Designing a minibinder against an Escherichia prophage protein

The target is a prophage protein from Escherichia: MTELTKEQLIEEAKLKIAIAKCHPNSEMARVEGELFKIALASLVAEPAGKLHEYKPVGYQRLVDELTMLVKQLAWQLRKAKPGCKLPDKAMDYLERNGLISVEDVLR

The starting minibinder: MDEAEEALLDLIDIAISAAKGKFSGKKAKEIVERTKKVIKELTDDDETYEEATEFFDKFLSSIS

Every structure and binding outcome here is a computer prediction, not a measurement.

Mutant 1 swaps the binder's isoleucine 12 to threonine, phenylalanine 55 to serine and serine 62 to leucine. It ranks better and becomes the working design. Leu62 trades a hydrogen bond to the target's Glu65 for packing against that residue and the target's own Leu62. The smaller Thr12 keeps only the target's Ala90, and Ser55 gives up most of the old ring's contacts. The new leucine may outweigh those losses, as may a new salt bridge from binder Glu5 to target Lys81.

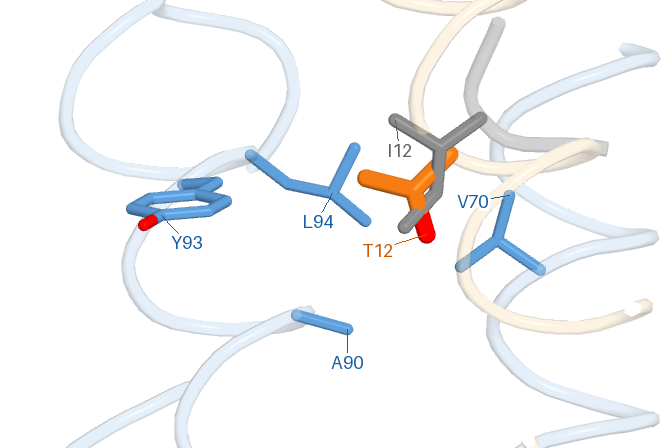
Isoleucine 12 to threonine near target Val70, Ala90 and Tyr93, with the old side chain gray, the new one orange and target residues blue. Here and below, any dashes link polar atoms that lie close in one sampled model; a bond that most other predictions lack is treated as absent in the text.

Mutant 2 changes alanine 4 to glycine, leucine 8 to isoleucine and phenylalanine 56 to tyrosine. Predicted binding is essentially unchanged, so the working design stays. Position 4 remains marginal, Ile8 exchanges the target's Leu86 for Leu77, and Tyr56 keeps its packing while hydrogen bonding to the backbone of target Leu69. The binder's Glu5 loses its salt bridge, so gains and losses may cancel.

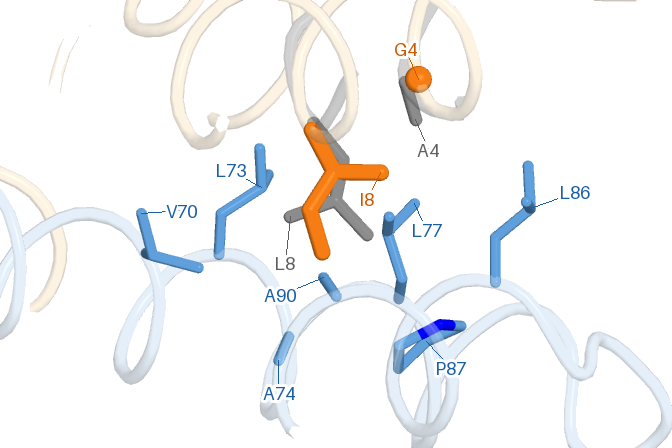
Leucine 8 to isoleucine and alanine 4 to glycine, with target Leu73, Leu77 and Leu86.

Mutant 3 takes isoleucine 14 to serine and phenylalanine 56 to isoleucine. It is expected to be a much weaker binder. Ser14 hardly reaches the target's Leu66, Ile56 holds target Leu69 but loses Gln72, and the binder shifts position. Both swaps remove nonpolar surface, and either could be responsible.

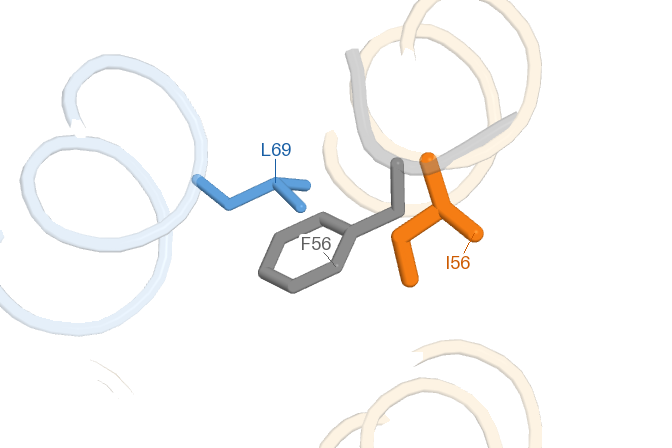
Phenylalanine 56 to isoleucine beside target Leu69, with the old binder laid onto the new pose.

Mutant 4 swaps isoleucine 16 to valine and alanine 19 to lysine. Predicted binding improves, and both are carried forward. Val16 still meets the target's Tyr93 and Asn97, while Lys19 reaches Val63 as well as Leu99 on the target. Lysine's long hydrocarbon stem can pack like a nonpolar side chain, which may contribute.

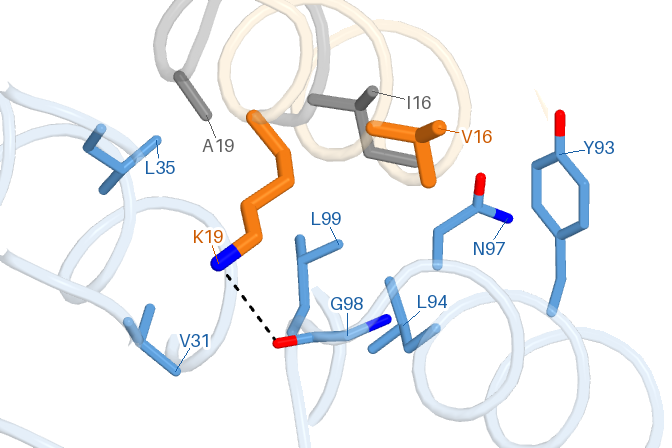
Isoleucine 16 to valine and alanine 19 to lysine, near target Tyr93, Asn97 and Leu99.

Mutant 5 changes serine 24 to aspartate and valine 32 to alanine. It ranks better and takes over as the working design. Neither new residue makes steady contact with the target, and the old valine only grazed its Leu69. Any benefit is probably indirect: the binder's Ile63 gains a backbone hydrogen bond to target His23.

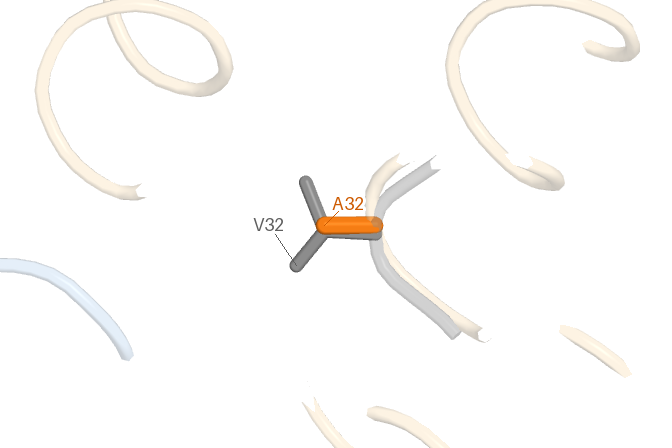
Valine 32 to alanine, with the old binder laid onto the new pose and no target residue close enough to draw.

Mutant 6 takes glutamate 5 to alanine and lysine 19 to arginine. Predicted binding is reduced. Arg19 keeps the lysine's partners, but Ala5 loses the salt bridge to target Lys81 and most of the packing against target Leu77, Cys84 and Leu86. Losing the glutamate's charge and reach is the likelier cause.

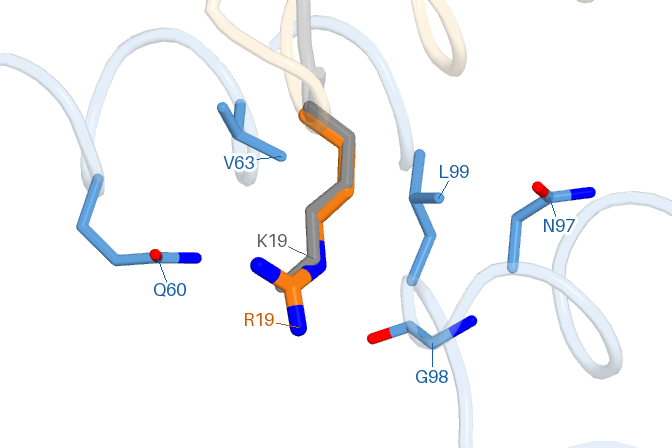
Lysine 19 to arginine, near target Val63 and Leu99.

Mutant 7 swaps leucine 11 to valine and threonine 35 to serine. It ranks about level with the working design and is not kept. Val11 still sits against the target's Leu69, Val70 and Leu73, and Ser35 still meets that same Leu73. The binder's Ala7 and Ile39 now touch it too, perhaps compensating for the smaller side chains.

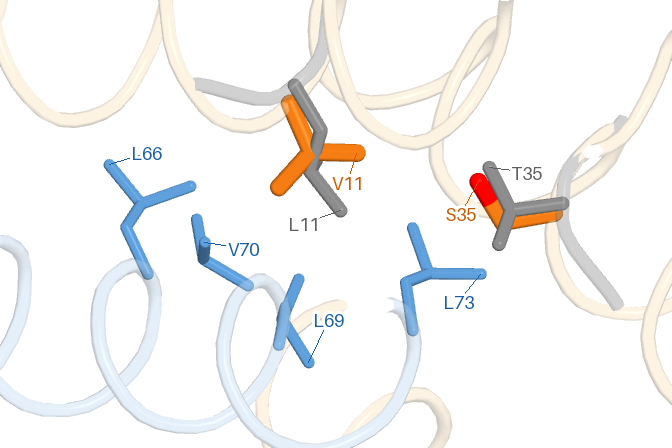
Leucine 11 to valine and threonine 35 to serine, with target Leu69, Val70 and Leu73.

Mutant 8 changes leucine 11 to asparagine and glutamate 51 to aspartate. It ranks far worse. Position 51 only brushes the target's Gln72 either way, but Asn11 loses the leucine's hold on target Leu69, Val70 and Leu73. Since valine was tolerated here, the trouble is probably a polar amide facing a greasy patch that offers it no hydrogen bonds.

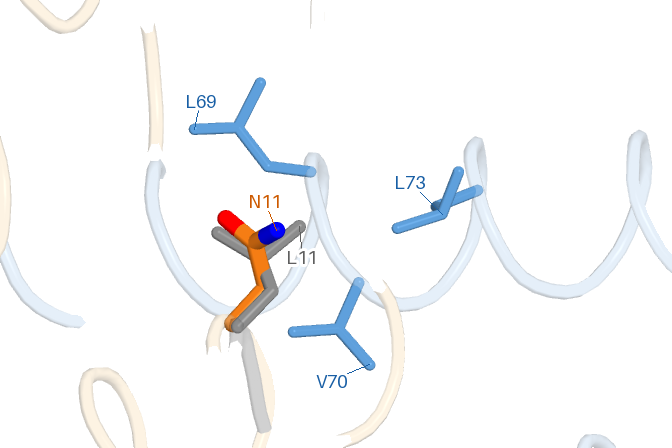
Leucine 11 to asparagine, facing target Leu69, Val70 and Leu73.

Mutant 9 takes methionine 1 to glutamine, leucine 8 to phenylalanine and phenylalanine 59 to tyrosine. Predicted binding drops sharply, and the binder cannot be placed reliably. Leu8 had nestled among the target's Leu73, Ala74, Leu86, Pro87 and Ala90, and Phe59 against target Leu62, Leu66 and Leu69. A larger ring or an added hydroxyl could disrupt these nonpolar sites. Met1 had no lasting contact to lose.

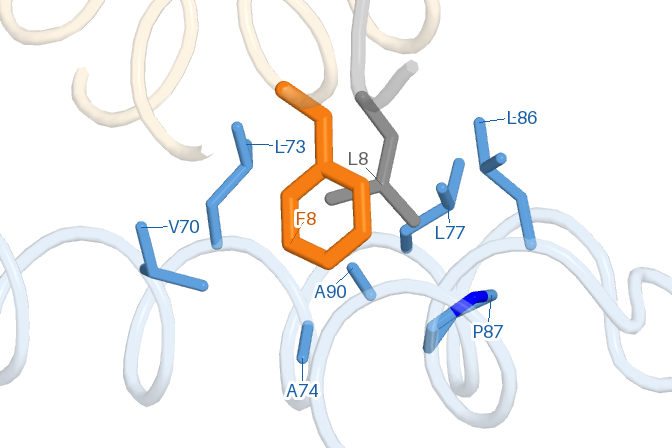
Leucine 8 to phenylalanine, among target Leu73, Ala74, Leu86, Pro87 and Ala90.

Mutant 10 swaps threonine 48 to glutamate and phenylalanine 56 to isoleucine. A much weaker binder is expected. Glu48 newly packs against the target's Trp75, hydrogen bonds to its Gln76 and forms a salt bridge with its Lys79, yet Ile56 scarcely reaches target Leu69. This swap also featured in mutant 3, suggesting that the ring matters more than the added contacts.

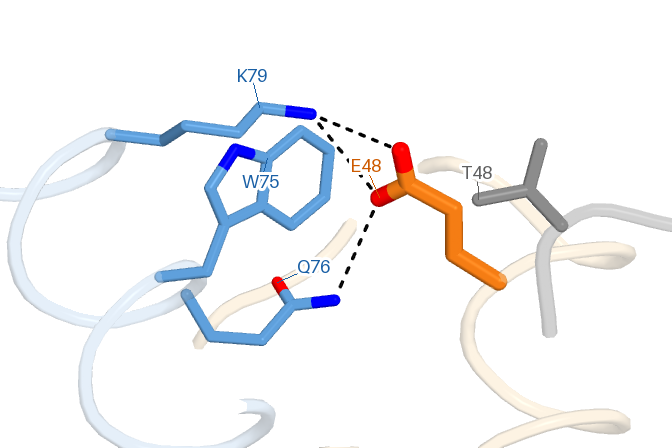
Threonine 48 to glutamate, with target Trp75, Gln76 and Lys79.

Mutant 11 changes serine 17 to glutamate and lysine 26 to serine. It ranks far worse. Neither position steadily touches the target, before or after. The hydrogen bond from binder Ile63 to target His23 disappears, but mutant 7 lost it without penalty, so the contacts leave this result unexplained.

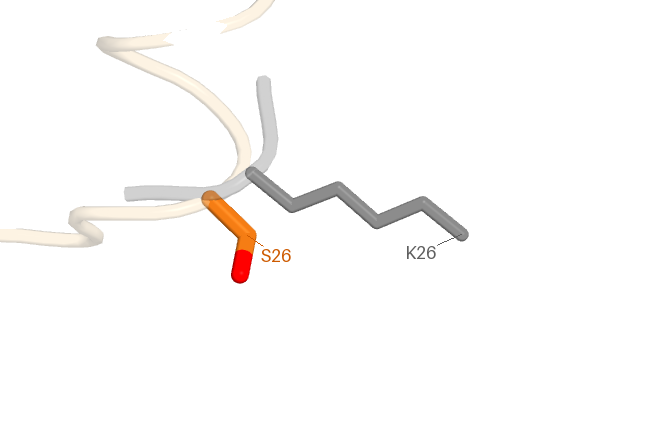
Lysine 26 to serine, with no target residue close enough to draw.

Mutant 12 takes phenylalanine 23 to leucine and phenylalanine 56 to alanine. Predicted binding is greatly reduced. Leu23 retains the target's Leu62 but loses Ala18 and Leu66, while Ala56 keeps target Leu69 and loses Gln72. The smaller side chains probably cannot cover what the rings did, though their effects cannot be separated.

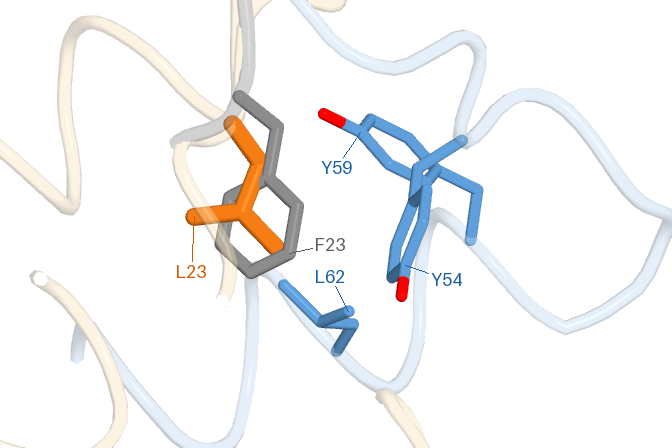
Phenylalanine 23 to leucine near target Tyr59 and Leu62, with the old binder laid onto the new pose.

Mutant 13 swaps lysine 58 to asparagine and phenylalanine 59 to isoleucine. It ranks far below the working design. Asn58 replaces a salt bridge to the target's Glu65 with a hydrogen bond. Ile59 keeps the ring's partners, but the binder's Phe56 loses target Leu69. The missing charge or the altered packing could be to blame.

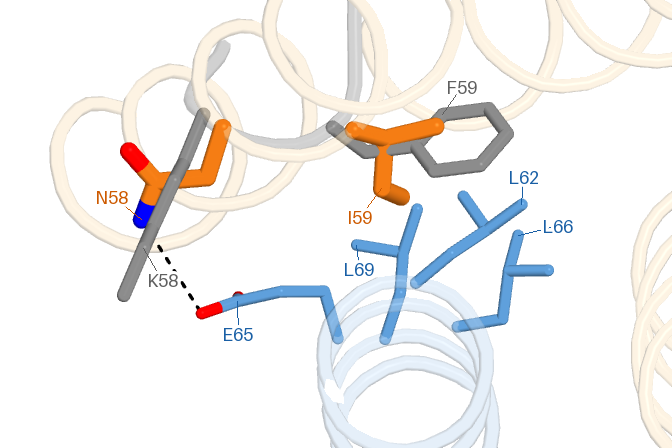
Phenylalanine 59 to isoleucine and lysine 58 to asparagine near target Glu65, Leu66 and Leu69, with the old binder laid onto the new pose.

Mutant 14 changes valine 16 to phenylalanine, phenylalanine 56 to tyrosine and isoleucine 63 to tyrosine. Predicted binding is far weaker, with no dependable placement on the target. Tyr56 was tolerated in mutant 2, so suspicion falls on the other new rings. They may crowd the target's Tyr93 and Asn97, where Val16 sat, or its Cys22 and His23, beside the old Ile63.

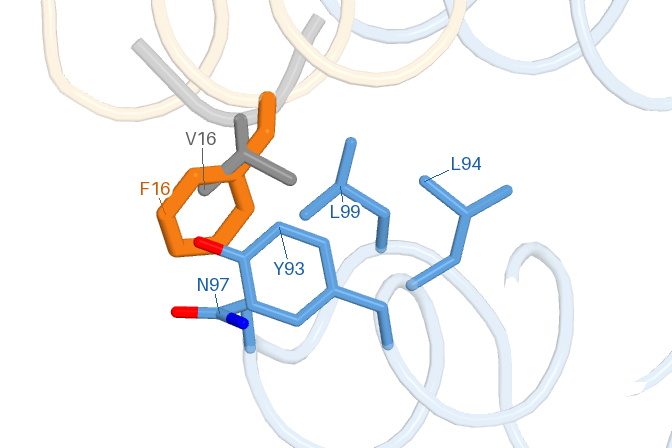
Valine 16 to phenylalanine near target Tyr93 and Asn97, with the mutant laid onto the earlier design's pose.

Mutant 15 takes leucine 8 to phenylalanine and lysine 58 to proline. It ranks far worse, and its position on the target is uncertain. As in mutant 9, Phe8 may overfill the leucine's site. Proline also removes the charge that paired with target Glu65 and is likely to distort the binder's third helix.

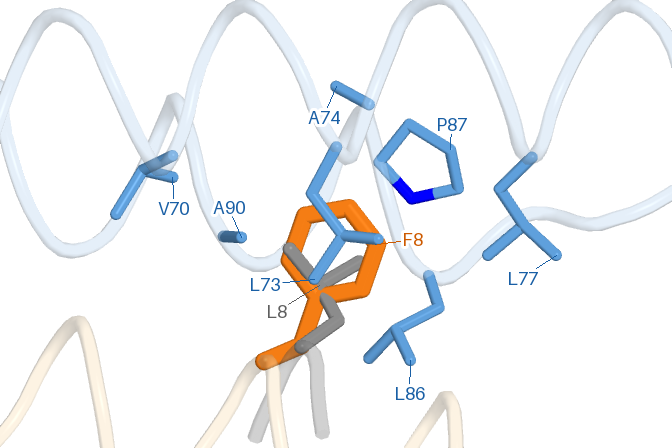
Leucine 8 to phenylalanine, with target Val70, Leu73, Leu77 and Leu86.

Mutant 16 swaps phenylalanine 23 to isoleucine, leucine 42 to threonine and alanine 52 to asparagine. It is expected to be a far weaker binder, and no convincing complex emerges. Phe23 had covered the target's Ala18, Leu62 and Leu66, Leu42 had rested on target Gln76, and Ala52 was peripheral. Losing the ring fits the pattern of mutant 12, though the polar swaps may also hurt.

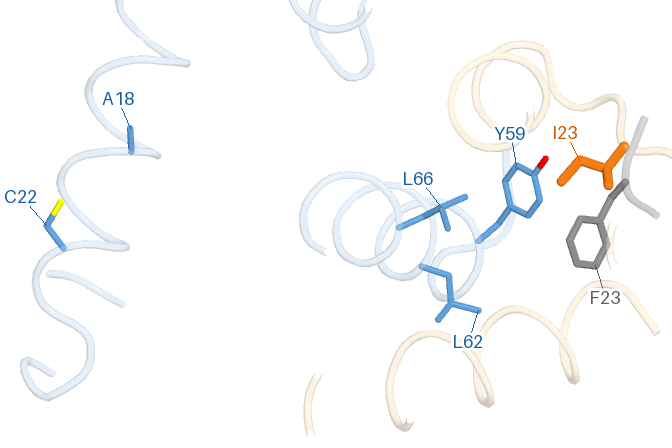
Phenylalanine 23 to isoleucine, near target Ala18, Leu62 and Leu66.

Mutant 17 changes isoleucine 14 to leucine and isoleucine 39 to tyrosine. It ranks worse. Leu14 keeps the target's Leu66, and Tyr39 adds packing and a hydrogen bond to the backbone of target Leu73. However, the binder's Leu11 and Thr35 both lose that leucine, and its Phe56 loses target Gln72. The tyrosine may displace more useful contacts than it supplies.

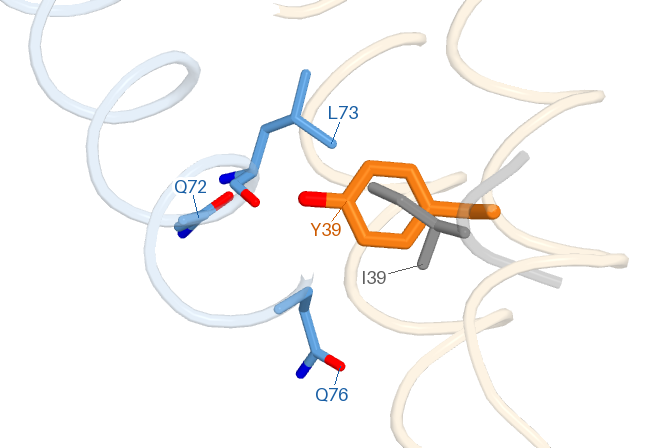
Isoleucine 39 to tyrosine, with target Gln72, Leu73 and Gln76.

Mutant 18 takes methionine 1 to serine, glycine 21 to leucine and lysine 58 to arginine. Predicted binding is improved, and all three swaps are kept. Ser1 gains a hydrogen bond to the target's Lys81, Leu21 packs against target Tyr59 where glycine barely reached, and Arg58 preserves the salt bridge to target Glu65. Adding contacts while keeping the charge pair plausibly explains the gain.

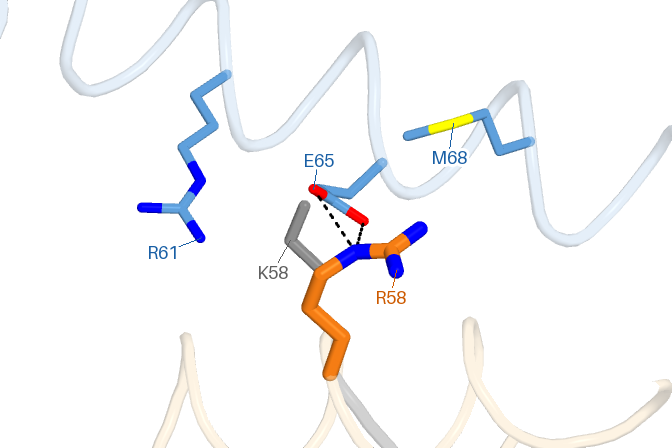
Lysine 58 to arginine, with target Arg61, Glu65 and Met68.

The best design combines the swaps of mutants 1, 4, 5 and 18. It ranks far better than the start, with a confidently predicted interface: SDEAEEALLDLTDIAVSAKKLKFDGKKAKEIAERTKKVIKELTDDDETYEEATESFDRFLSLIS

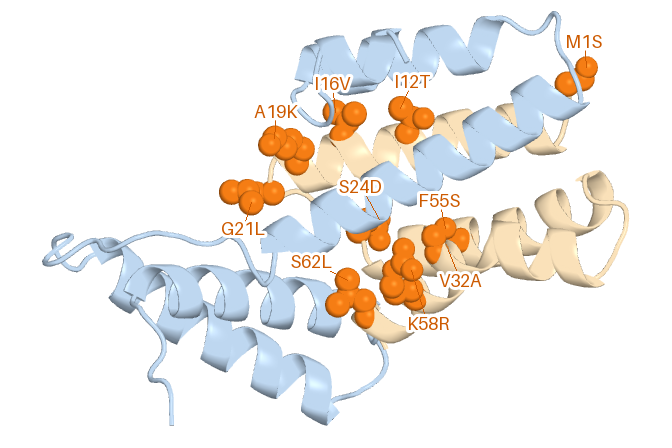
The final complex, with the target pale blue, the binder pale orange and side chains that differ from the start as orange spheres.

The predictions favor a binder that covers the target's nonpolar stripe of Leu62, Leu66, Leu69, Val70 and Leu73. Because swaps came in groups, each preference is an inference. On the binder's first helix, positions 8, 11 and 14 suit aliphatic side chains such as leucine or isoleucine, with valine tolerated at 11. Phenylalanines at binder positions 23, 56 and 59 cover more of the stripe, and tyrosine is acceptable at 56. Around them, the favored binder has Glu5 and Ser1 facing target Lys81, a positive charge at 58 facing target Glu65, Val16 with Lys19, and leucines at 21 and 62.

The predictions argue against bulky rings at binder positions 8, 16 and 39, polar residues at 11 and 14, proline in the third helix, and shrinking the interface phenylalanines. New polar contacts appear to be a poor trade when they come with a loss of central packing.